The binder covers a surface of a DUF6950 domain-containing protein from Sphingobium that is formed by a helical region rich in nonpolar side chains, together with neighbouring loops and part of a strand. The binder is an 80-residue minibinder with four helices, the second of which supplies much of the interface. All structures and changes in binding described here are computational predictions, not laboratory measurements.

Target sequence: MFERTTQWPDALSTYLDRVSDYRFQWGATKPDTHDCATFVCGAIKAQTGVDLSEDFAGKYTSWIEAGKWLIENGYRSFYDCVTQRLGESVHASQARRGDIVGRQANGRFYLGVCVGKFSYFLDDNGLAPWPTLDCDACWRIG

Starting binder sequence: NPLNIVVSDPEQREFAARKFRQMADALKAGDGHLAFRVLMDVAGSDNEEVRRALAQVLEVNSEQEVLARAEEAAKQLDAQ

Modelled complex:
Amino acid sequence: MFERTTQWPDALSTYLDRVSDYRFQWGATKPDTHDCATFVCGAIKAQTGVDLSEDFAGKYTSWIEAGKWLIENGYRSFYDCVTQRLGESVHASQARRGDIVGRQANGRFYLGVCVGKFSYFLDDNGLAPWPTLDCDACWRIG
Amino acid sequence: NPLNIVVSDPEQREFAARKFRQMADALKAGDGHLAFRVLMDVAGSDNEEVRRALAQVLEVNSEQEVLARAEEAAKQLDAQ
């Protein structure tokens, strides 16, 4: 469980504005890029000051390296990694602005950041909104 | 040929062969997100022989090499 700063609402908004035009790249190894994991960790850092990406950001440049990293660290899935780092999820109906949300679709697991009625998820074209209540899981922040 | 892929259970063998074909197809299409998802589906298998098969496919460092290994792994599984 992480503790939010007093200024977390403005910090989150500032973060989301700053990364709104970032491009996707595995490991976020170039300027103005992020991947699904570093996007979400950036939102957590903006709200709490805790950087959960320190042990993986910049350490892989491809999906192959990302997958090897997860396997070598004993994770059986991306969901398993998130659960071990953020704890057990709750139902997405409990999501509030700033929480992390998860969505299962077409055999793929996606992470996003709740901004209220909608949550932002990262796809190949950048950040895109998705209805929060259509998400499958929530990890409470703060 | 560096691969020695063996999956004893017929249903798990078909699962693994399908996943390695999906991985190769995703790589041919340039879809790294799908390839990653397929990789993790295999990594999450409860079957140790399936997980060992994945480890052999991933013993290399490039997408081109992984593609070639995934295709060969599927061939070996289909031949069993």
């Amino acid at each position: 469980m992480f503790e939010r700063t007093t200024q977390w609402p403005d910090a989150l908004s500032t973060y989301l504005d700053r990364v709104s035009d970032y491009r996707f790249q595995w490991g976020a190894t170039k300027p103005d890029t992020h991947d699904c994991a570093t996007f979400v960790c950036g939102a957590i850092k903006a709200q709490t000051g805790v950087d959960l990406s320190e042990d993986f950001a910049g350490k892989y440049t491809s999906w192959i390296e990302a997958g090897k990293w997860l396997i070598e660290n004993g994770y059986r899935s991306f969901y398993d990694c998130v659960t071990q780092r953020l704890g057990e999820s709750v139902h997405a109906s409990q999501a509030r602005r700033g929480d992390i949300v998860g969505r299962q679709a077409n055999g793929r697991f996606y992470l996003g950041v709740c901004v209220g009625k909608f949550s932002y998820f990262l796809d190949d074209n950048g950040l895109a909104p998705w209805p929060t209540l259509d998400c499958d899981a929530c990890w409470r922040i703060g | 040929n560096p691969l020695n892929i063996v999956v004893s259970d017929p249903e798990q063998r078909e699962f693994a062969a399908r996943k390695f074909r999906q991985m190769a197809d995703a790589l041919k299409a340039g879809d790294g997100h799908l390839a990653f998802r397929v990789l993790m589906d295999v990594a999450g298998s409860d079957n140790e022989e399936v997980r060992r098969a994945l480890a052999q496919v991933l013993e290399v460092n490039s997408e081109q090499e992984v593609l070639a290994r995934a295709e060969e792994a599927a061939k070996q599984l289909d031949a069993q």

Each variant carries one substitution in the binder and is compared with the parent sequence, meaning the best design up to that point.

## Variant 1: E63F

Binder E63, in helix 4, hydrogen-bonds to target W63 and lies against both that residue and target I64. With phenylalanine in its place, predicted affinity falls sharply. No reliable bound structure is obtained, so the lost hydrogen bond is only a plausible cause.

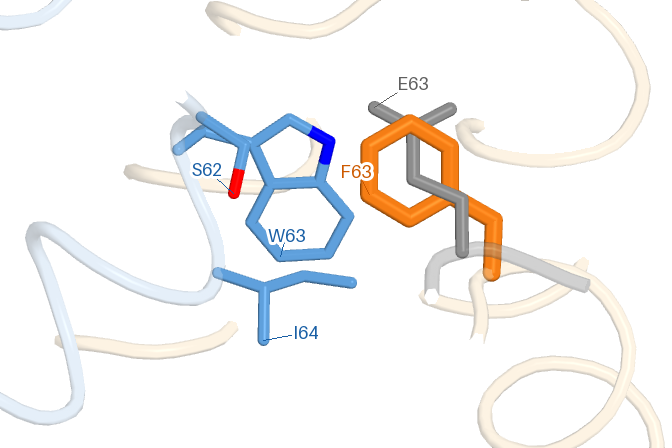
E63F is shown with the old side chain in gray, the new one in orange and target S62, W63 and I64 in blue. Dashes in these pictures mark polar contacts in a single prediction; the discussion ignores those that don't recur across predictions.

## Variant 2: A35E

Glutamate replaces A35, a helix 2 residue whose methyl group rests on target W63. Predicted binding is reduced, and the complex cannot be modelled with confidence. A longer, charged side chain probably fits poorly against the indole ring.

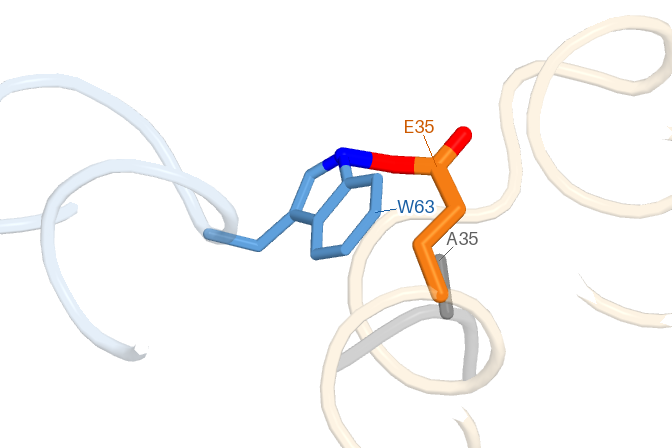
A35E is shown beside target W63.

## Variant 3: E63Y

Binder E63, which touches target I64 and hydrogen-bonds to target W63, now becomes tyrosine. Predicted affinity falls, and the binder's placement is uncertain. Tyrosine can form hydrogen bonds, but like phenylalanine it has a bulky ring that may be unable to reproduce the geometry of glutamate.

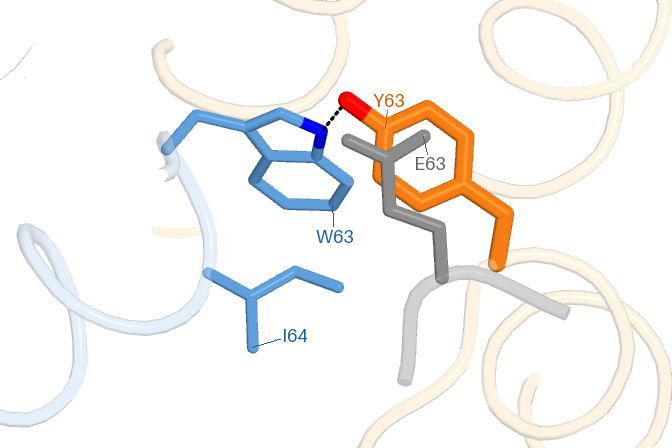
E63Y is drawn with target W63 and I64.

## Variant 4: A35M

Methionine is substituted for A35, next to target W63. Predicted binding is reduced, with no dependable model of the complex. Because methionine is uncharged, its result and that of glutamate together suggest a limit on size.

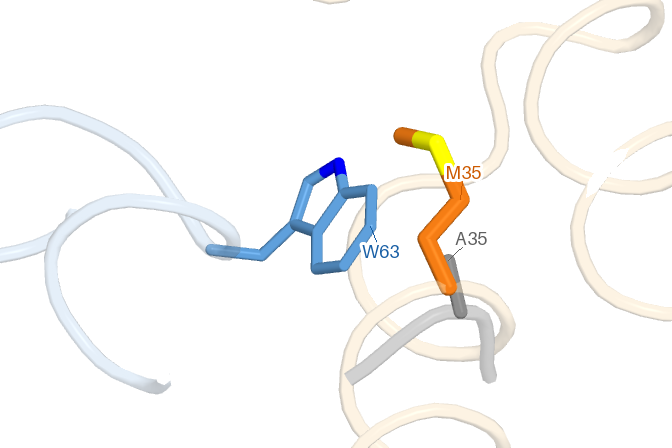
A35M appears next to target W63.

## Variant 5: F36Y

F36, in helix 2, sits among target W26, W63, A66, G67 and L70, and tyrosine adds a single hydroxyl to its ring. Predicted binding is greatly reduced. The bound arrangement is unresolved, but this largely nonpolar pocket may offer the hydroxyl neither room nor a hydrogen-bonding partner.

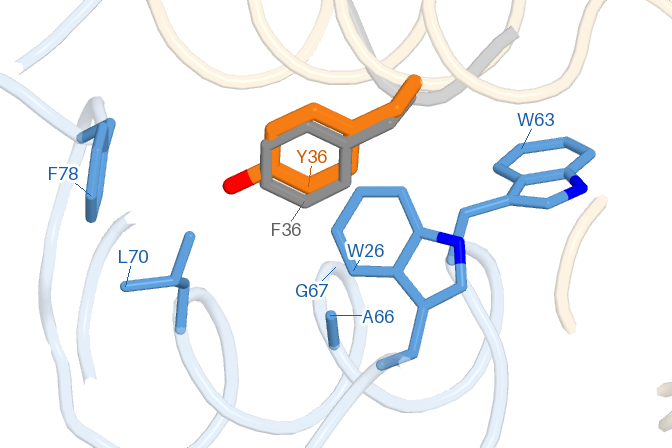
F36Y is shown among target W26, W63, A66, G67, L70 and F78.

## Variant 6: A35W

Tryptophan takes the place of A35 against target W63. Predicted affinity falls steeply, and no convincing complex emerges. The largest of the three replacements fares worst, supporting the inference that position 35 has little space to spare.

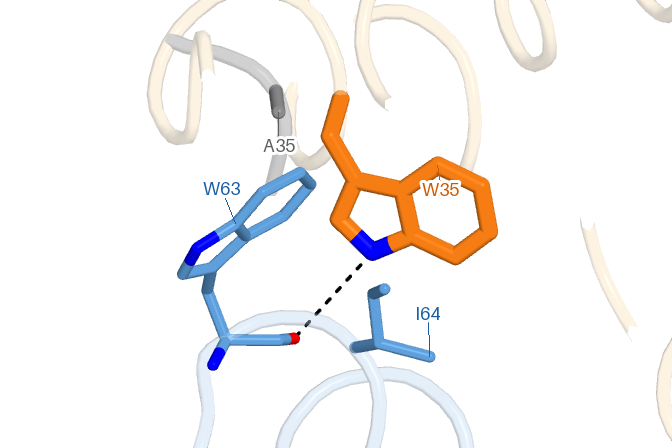
A35W is drawn alongside target W63.

## Variant 7: V60T

V60, in the loop between helices 3 and 4, makes a backbone hydrogen bond to target K68 and is changed to threonine. Predicted binding is improved, and V60T enters the parent sequence. The hydrogen bond persists, while binder R37 loses contact with target R108. These contacts do not explain the gain, although a polar side chain of similar shape may suit the loop better.

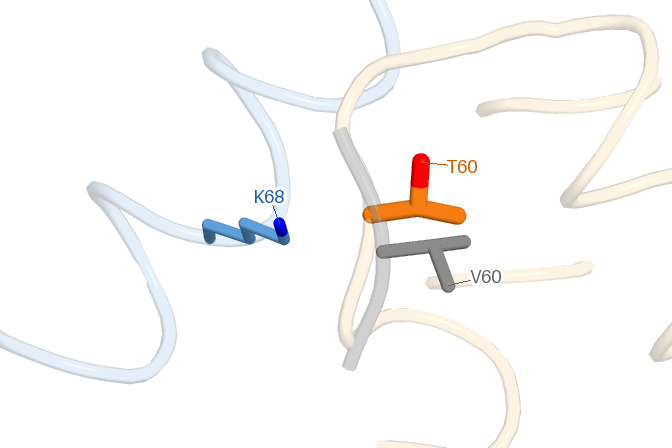
V60T is shown with target K68.

## Variant 8: H33M

Methionine replaces H33 of helix 2, which lies against target F24 and W26 and hydrogen-bonds to target D124. Predicted binding is essentially unchanged, so the parent sequence stands. M33 keeps the aromatic contacts without the hydrogen bond, and binder R37 again touches target R108. The bond appears either dispensable or compensated.

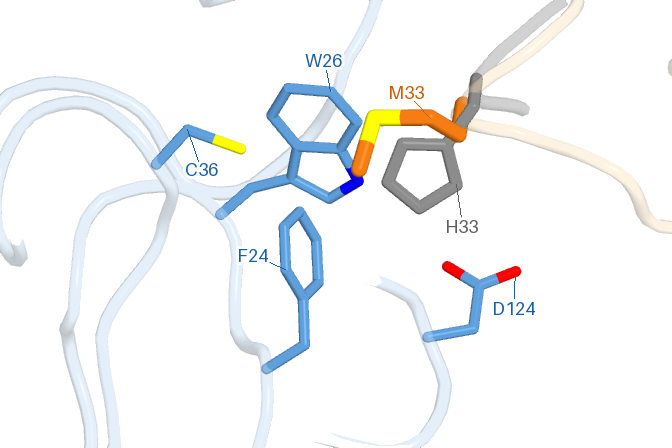
H33M appears with target F24, W26, C36 and D124.

## Variant 9: R37N

R37, in helix 2, contacts target G107 and hydrogen-bonds to its backbone. On substitution with asparagine, predicted affinity rises markedly, and R37N is carried forward. N37 rests against target R108 and hydrogen-bonds to the backbone of target F109. In addition, binder L34 now reaches target R108, and binder F36 reaches target F78. The short, neutral amide probably lets helix 2 settle closer to the strand, while also removing a positive charge near the target's arginine.

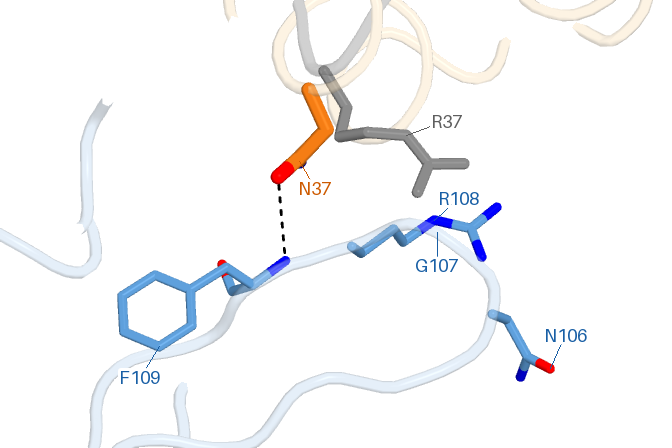
R37N is shown beside target N106, G107, R108 and F109.

## Variant 10: L34G

Glycine removes the side chain of L34, which in the parent sequence extends from helix 2 to target G107 and R108. Predicted binding is reduced. G34 only grazes R108, binder F36 parts from target F78, and binder N37 loses its hydrogen bond to target F109. Lost packing and the low helix propensity of glycine may both loosen this segment.

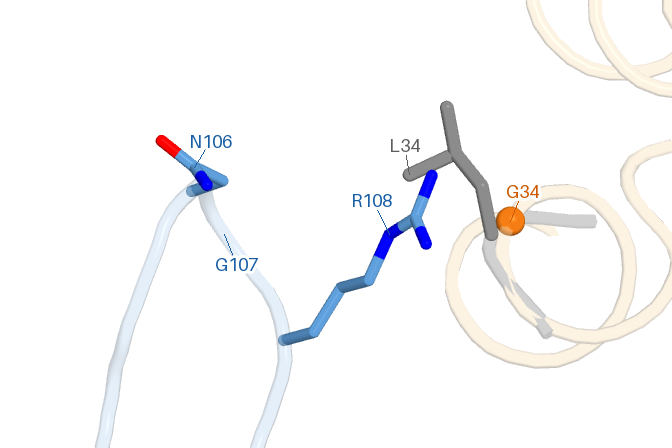
L34G is drawn with target N106, G107 and R108.

## Variant 11: N37W

N37, which touches target R108 and bonds to the backbone of target F109, is exchanged for tryptophan. Predicted affinity falls. W37 contacts target F78, R108 and F109, but the hydrogen bond disappears and binder F36 no longer meets F78. Like arginine, tryptophan may be too large for the close fit that asparagine allows.

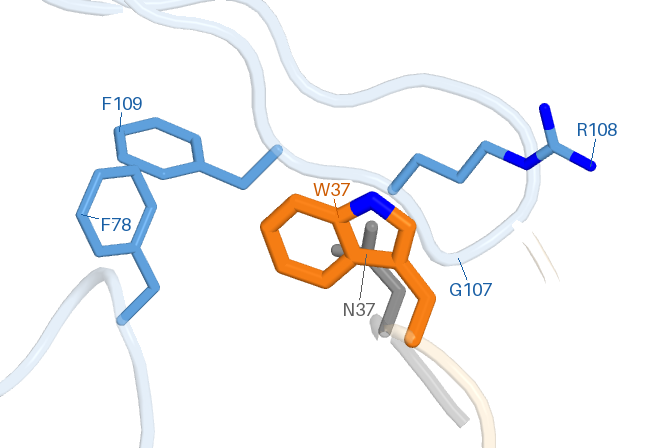
W37 of the N37W variant is shown with target F78, G107, R108 and F109.

## Variant 12: L39R

Arginine replaces L39, a helix 2 residue lying over target W63 and G67. The fall in predicted affinity is large, and the binder cannot be placed reliably. Burying a charge against this nonpolar part of the target helix is the likely cost.

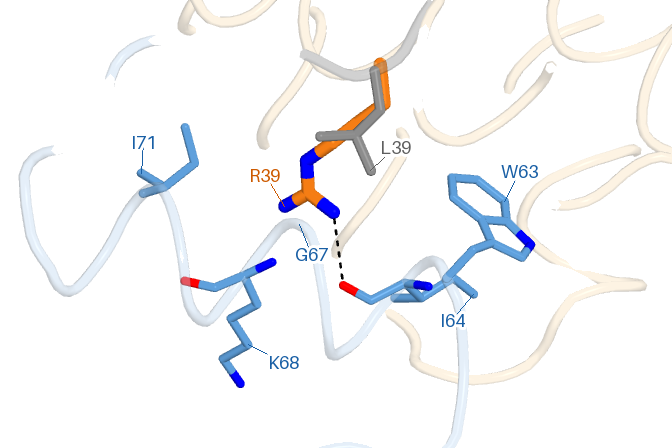
L39R appears with target W63, I64, G67, K68 and I71.

## Variant 13: L58F

L58, in helix 3, forms a backbone hydrogen bond to target K68. Phenylalanine here leaves predicted binding about the same and is not retained. F58 keeps the bond and adds contacts with target W63 and I64, but binder N61 stops packing against target E65, as does binder V66 against target I64. The gains and losses may cancel.

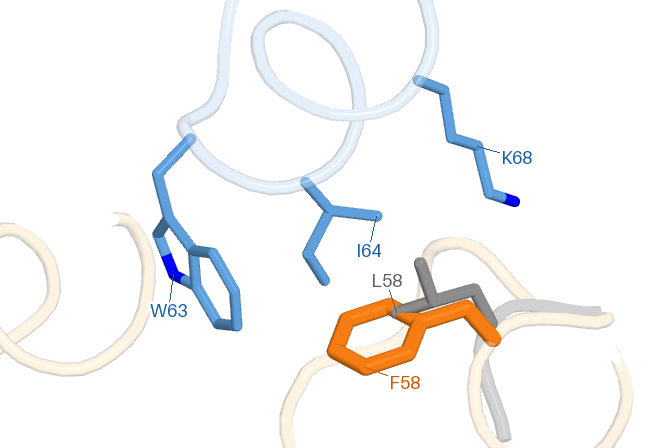
L58F is shown near target W63, I64 and K68.

## Variant 14: L27I

L27, in helix 1, touches target W63 and is changed to its isomer, isoleucine. Predicted binding is improved, and L27I joins the parent sequence. I27 meets the same tryptophan, while binder E63 ceases to pack against it. The contacts give no clear explanation, though different branching could subtly adjust the fit around the ring.

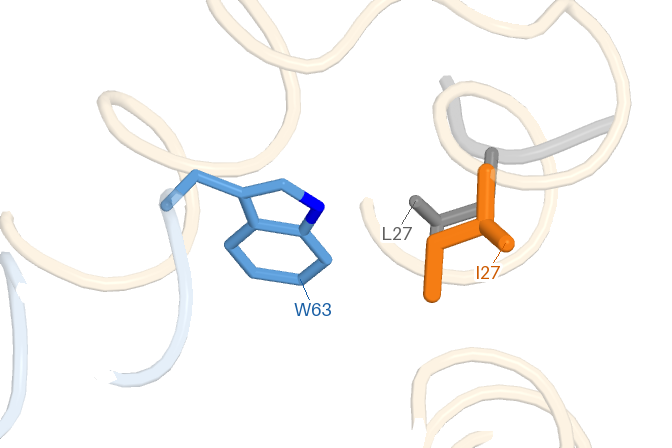
L27I is drawn next to target W63.

## Variant 15: L34Y

Tyrosine is substituted for L34, which at this stage contacts target R108. Predicted affinity holds roughly steady, and leucine stays. Y34 lies against target G107 and R108, while binder F36 loses contact with target W63. Taken with the glycine variant, this suggests that position 34 needs some bulk but accepts more than one shape.

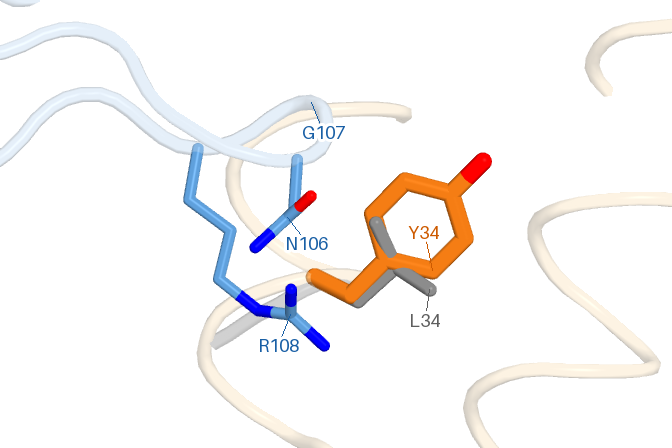
L34Y is shown with target N106, G107 and R108.

## Variant 16: L39F

L39, covering target W63 and G67, becomes phenylalanine. Predicted binding is effectively unchanged, and the parent sequence is kept. The ring preserves both contacts and extends to target I64, K68 and I71. Given the arginine result, nonpolar character seems to matter more here than the area covered.

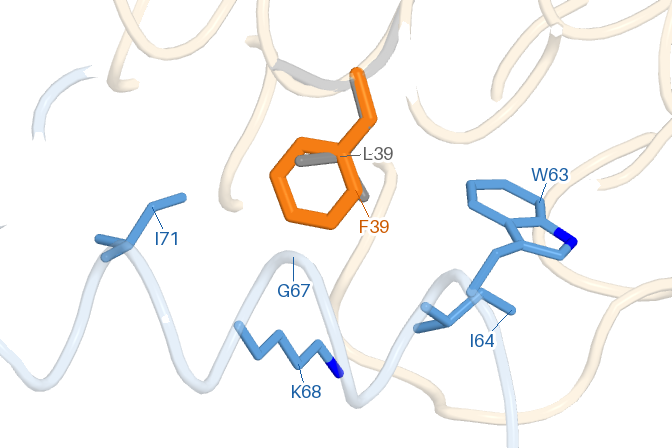
L39F is drawn among target W63, I64, G67, K68 and I71.

## Variant 17: A74I

Isoleucine replaces A74, a helix 4 residue with no consistent contact with the target. There is no appreciable change in predicted binding, and alanine is retained. I74 likewise makes no lasting contact, which probably accounts for the result, although binder F36 loses its contact with target W63.

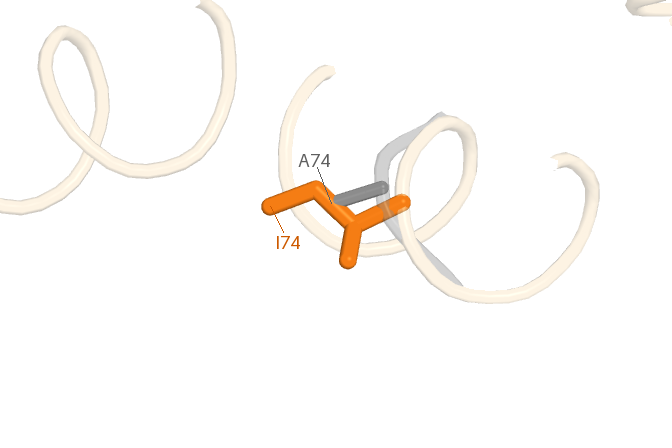
A74I is shown with no target residue near enough to be drawn.

## Variant 18: H33Q

H33, which in the current parent sequence rests on target R108, is changed to glutamine. Predicted affinity stays about level, and the substitution is not adopted. Q33 touches target F24 and W26 and hydrogen-bonds to target D124, while binder F36 separates from target W63. As with methionine, the result suggests that no particular contact from position 33 is essential.

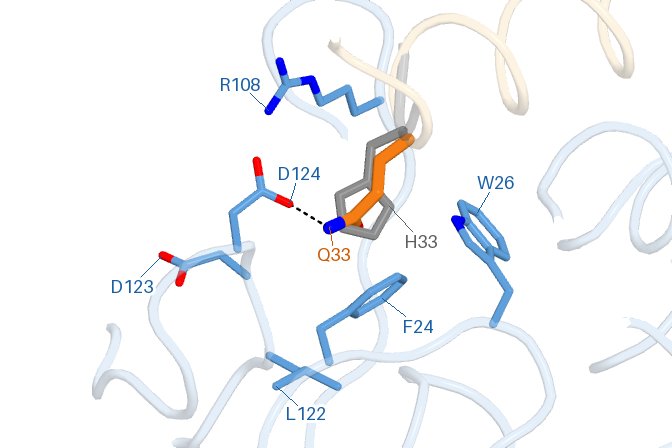
H33Q appears with target F24, W26, R108, L122, D123 and D124.

## Variant 19: V66W

V66, in helix 4, sits against target I64 and is replaced by tryptophan. Predicted binding is strongly reduced. W66 contacts target I64 and K68, but the hydrogen bond from binder E63 to target W63 is lost. The large ring may displace helix 4, and the result agrees with the two E63 variants in suggesting that this bond matters.

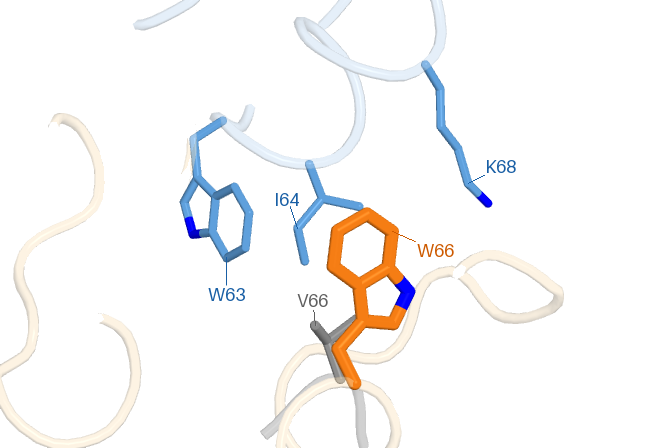
V66W is shown beside target W63, I64 and K68.

## The resulting design and the target's preferences

The best design overall combines V60T, R37N and L27I. Its predicted binding is much improved over the starting sequence, and its interface is modelled with confidence.

Final binder sequence: NPLNIVVSDPEQREFAARKFRQMADAIKAGDGHLAFNVLMDVAGSDNEEVRRALAQVLETNSEQEVLARAEEAAKQLDAQ

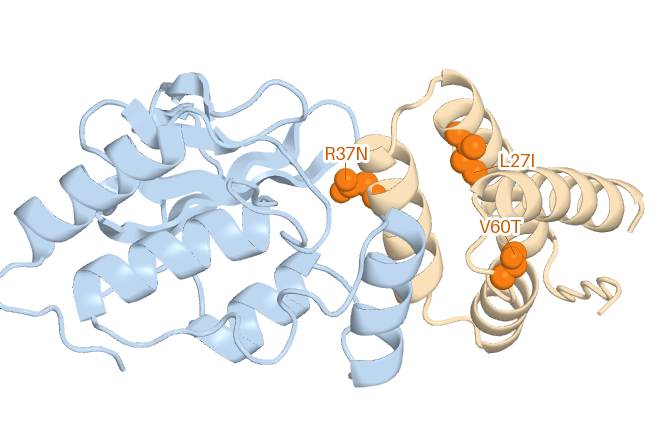
The final complex is shown with the target in pale blue, the binder in pale orange and the side chains that differ from the start as orange spheres.

The predictions favor a binder that surrounds target W63 with closely fitting nonpolar side chains: isoleucine rather than leucine at binder position 27, a small alanine at 35, and leucine or phenylalanine at 39. Binder F36 fills the adjoining pocket lined by target W26, L70 and F78. Beside the target strand, they favor asparagine at binder position 37, bonded to the backbone of target F109, and a substantial side chain at 34 against target R108. Glutamate is preferred at binder position 63, where it hydrogen-bonds to target W63, and threonine at 60, in the loop that engages target K68.

In the model, binder M40 and A43 extend the nonpolar interface and binder D46 forms a salt bridge with target R76, but no variant tests them. Binder positions 33, 58 and 74 tolerate the substitutions tried, and extra contacts alone do not ensure higher predicted affinity. The predictions disfavor enlarging binder position 35, a hydroxyl on the ring at 36, arginine or tryptophan at 37, glycine at 34, arginine at 39, aromatic residues at 63 and tryptophan at 66.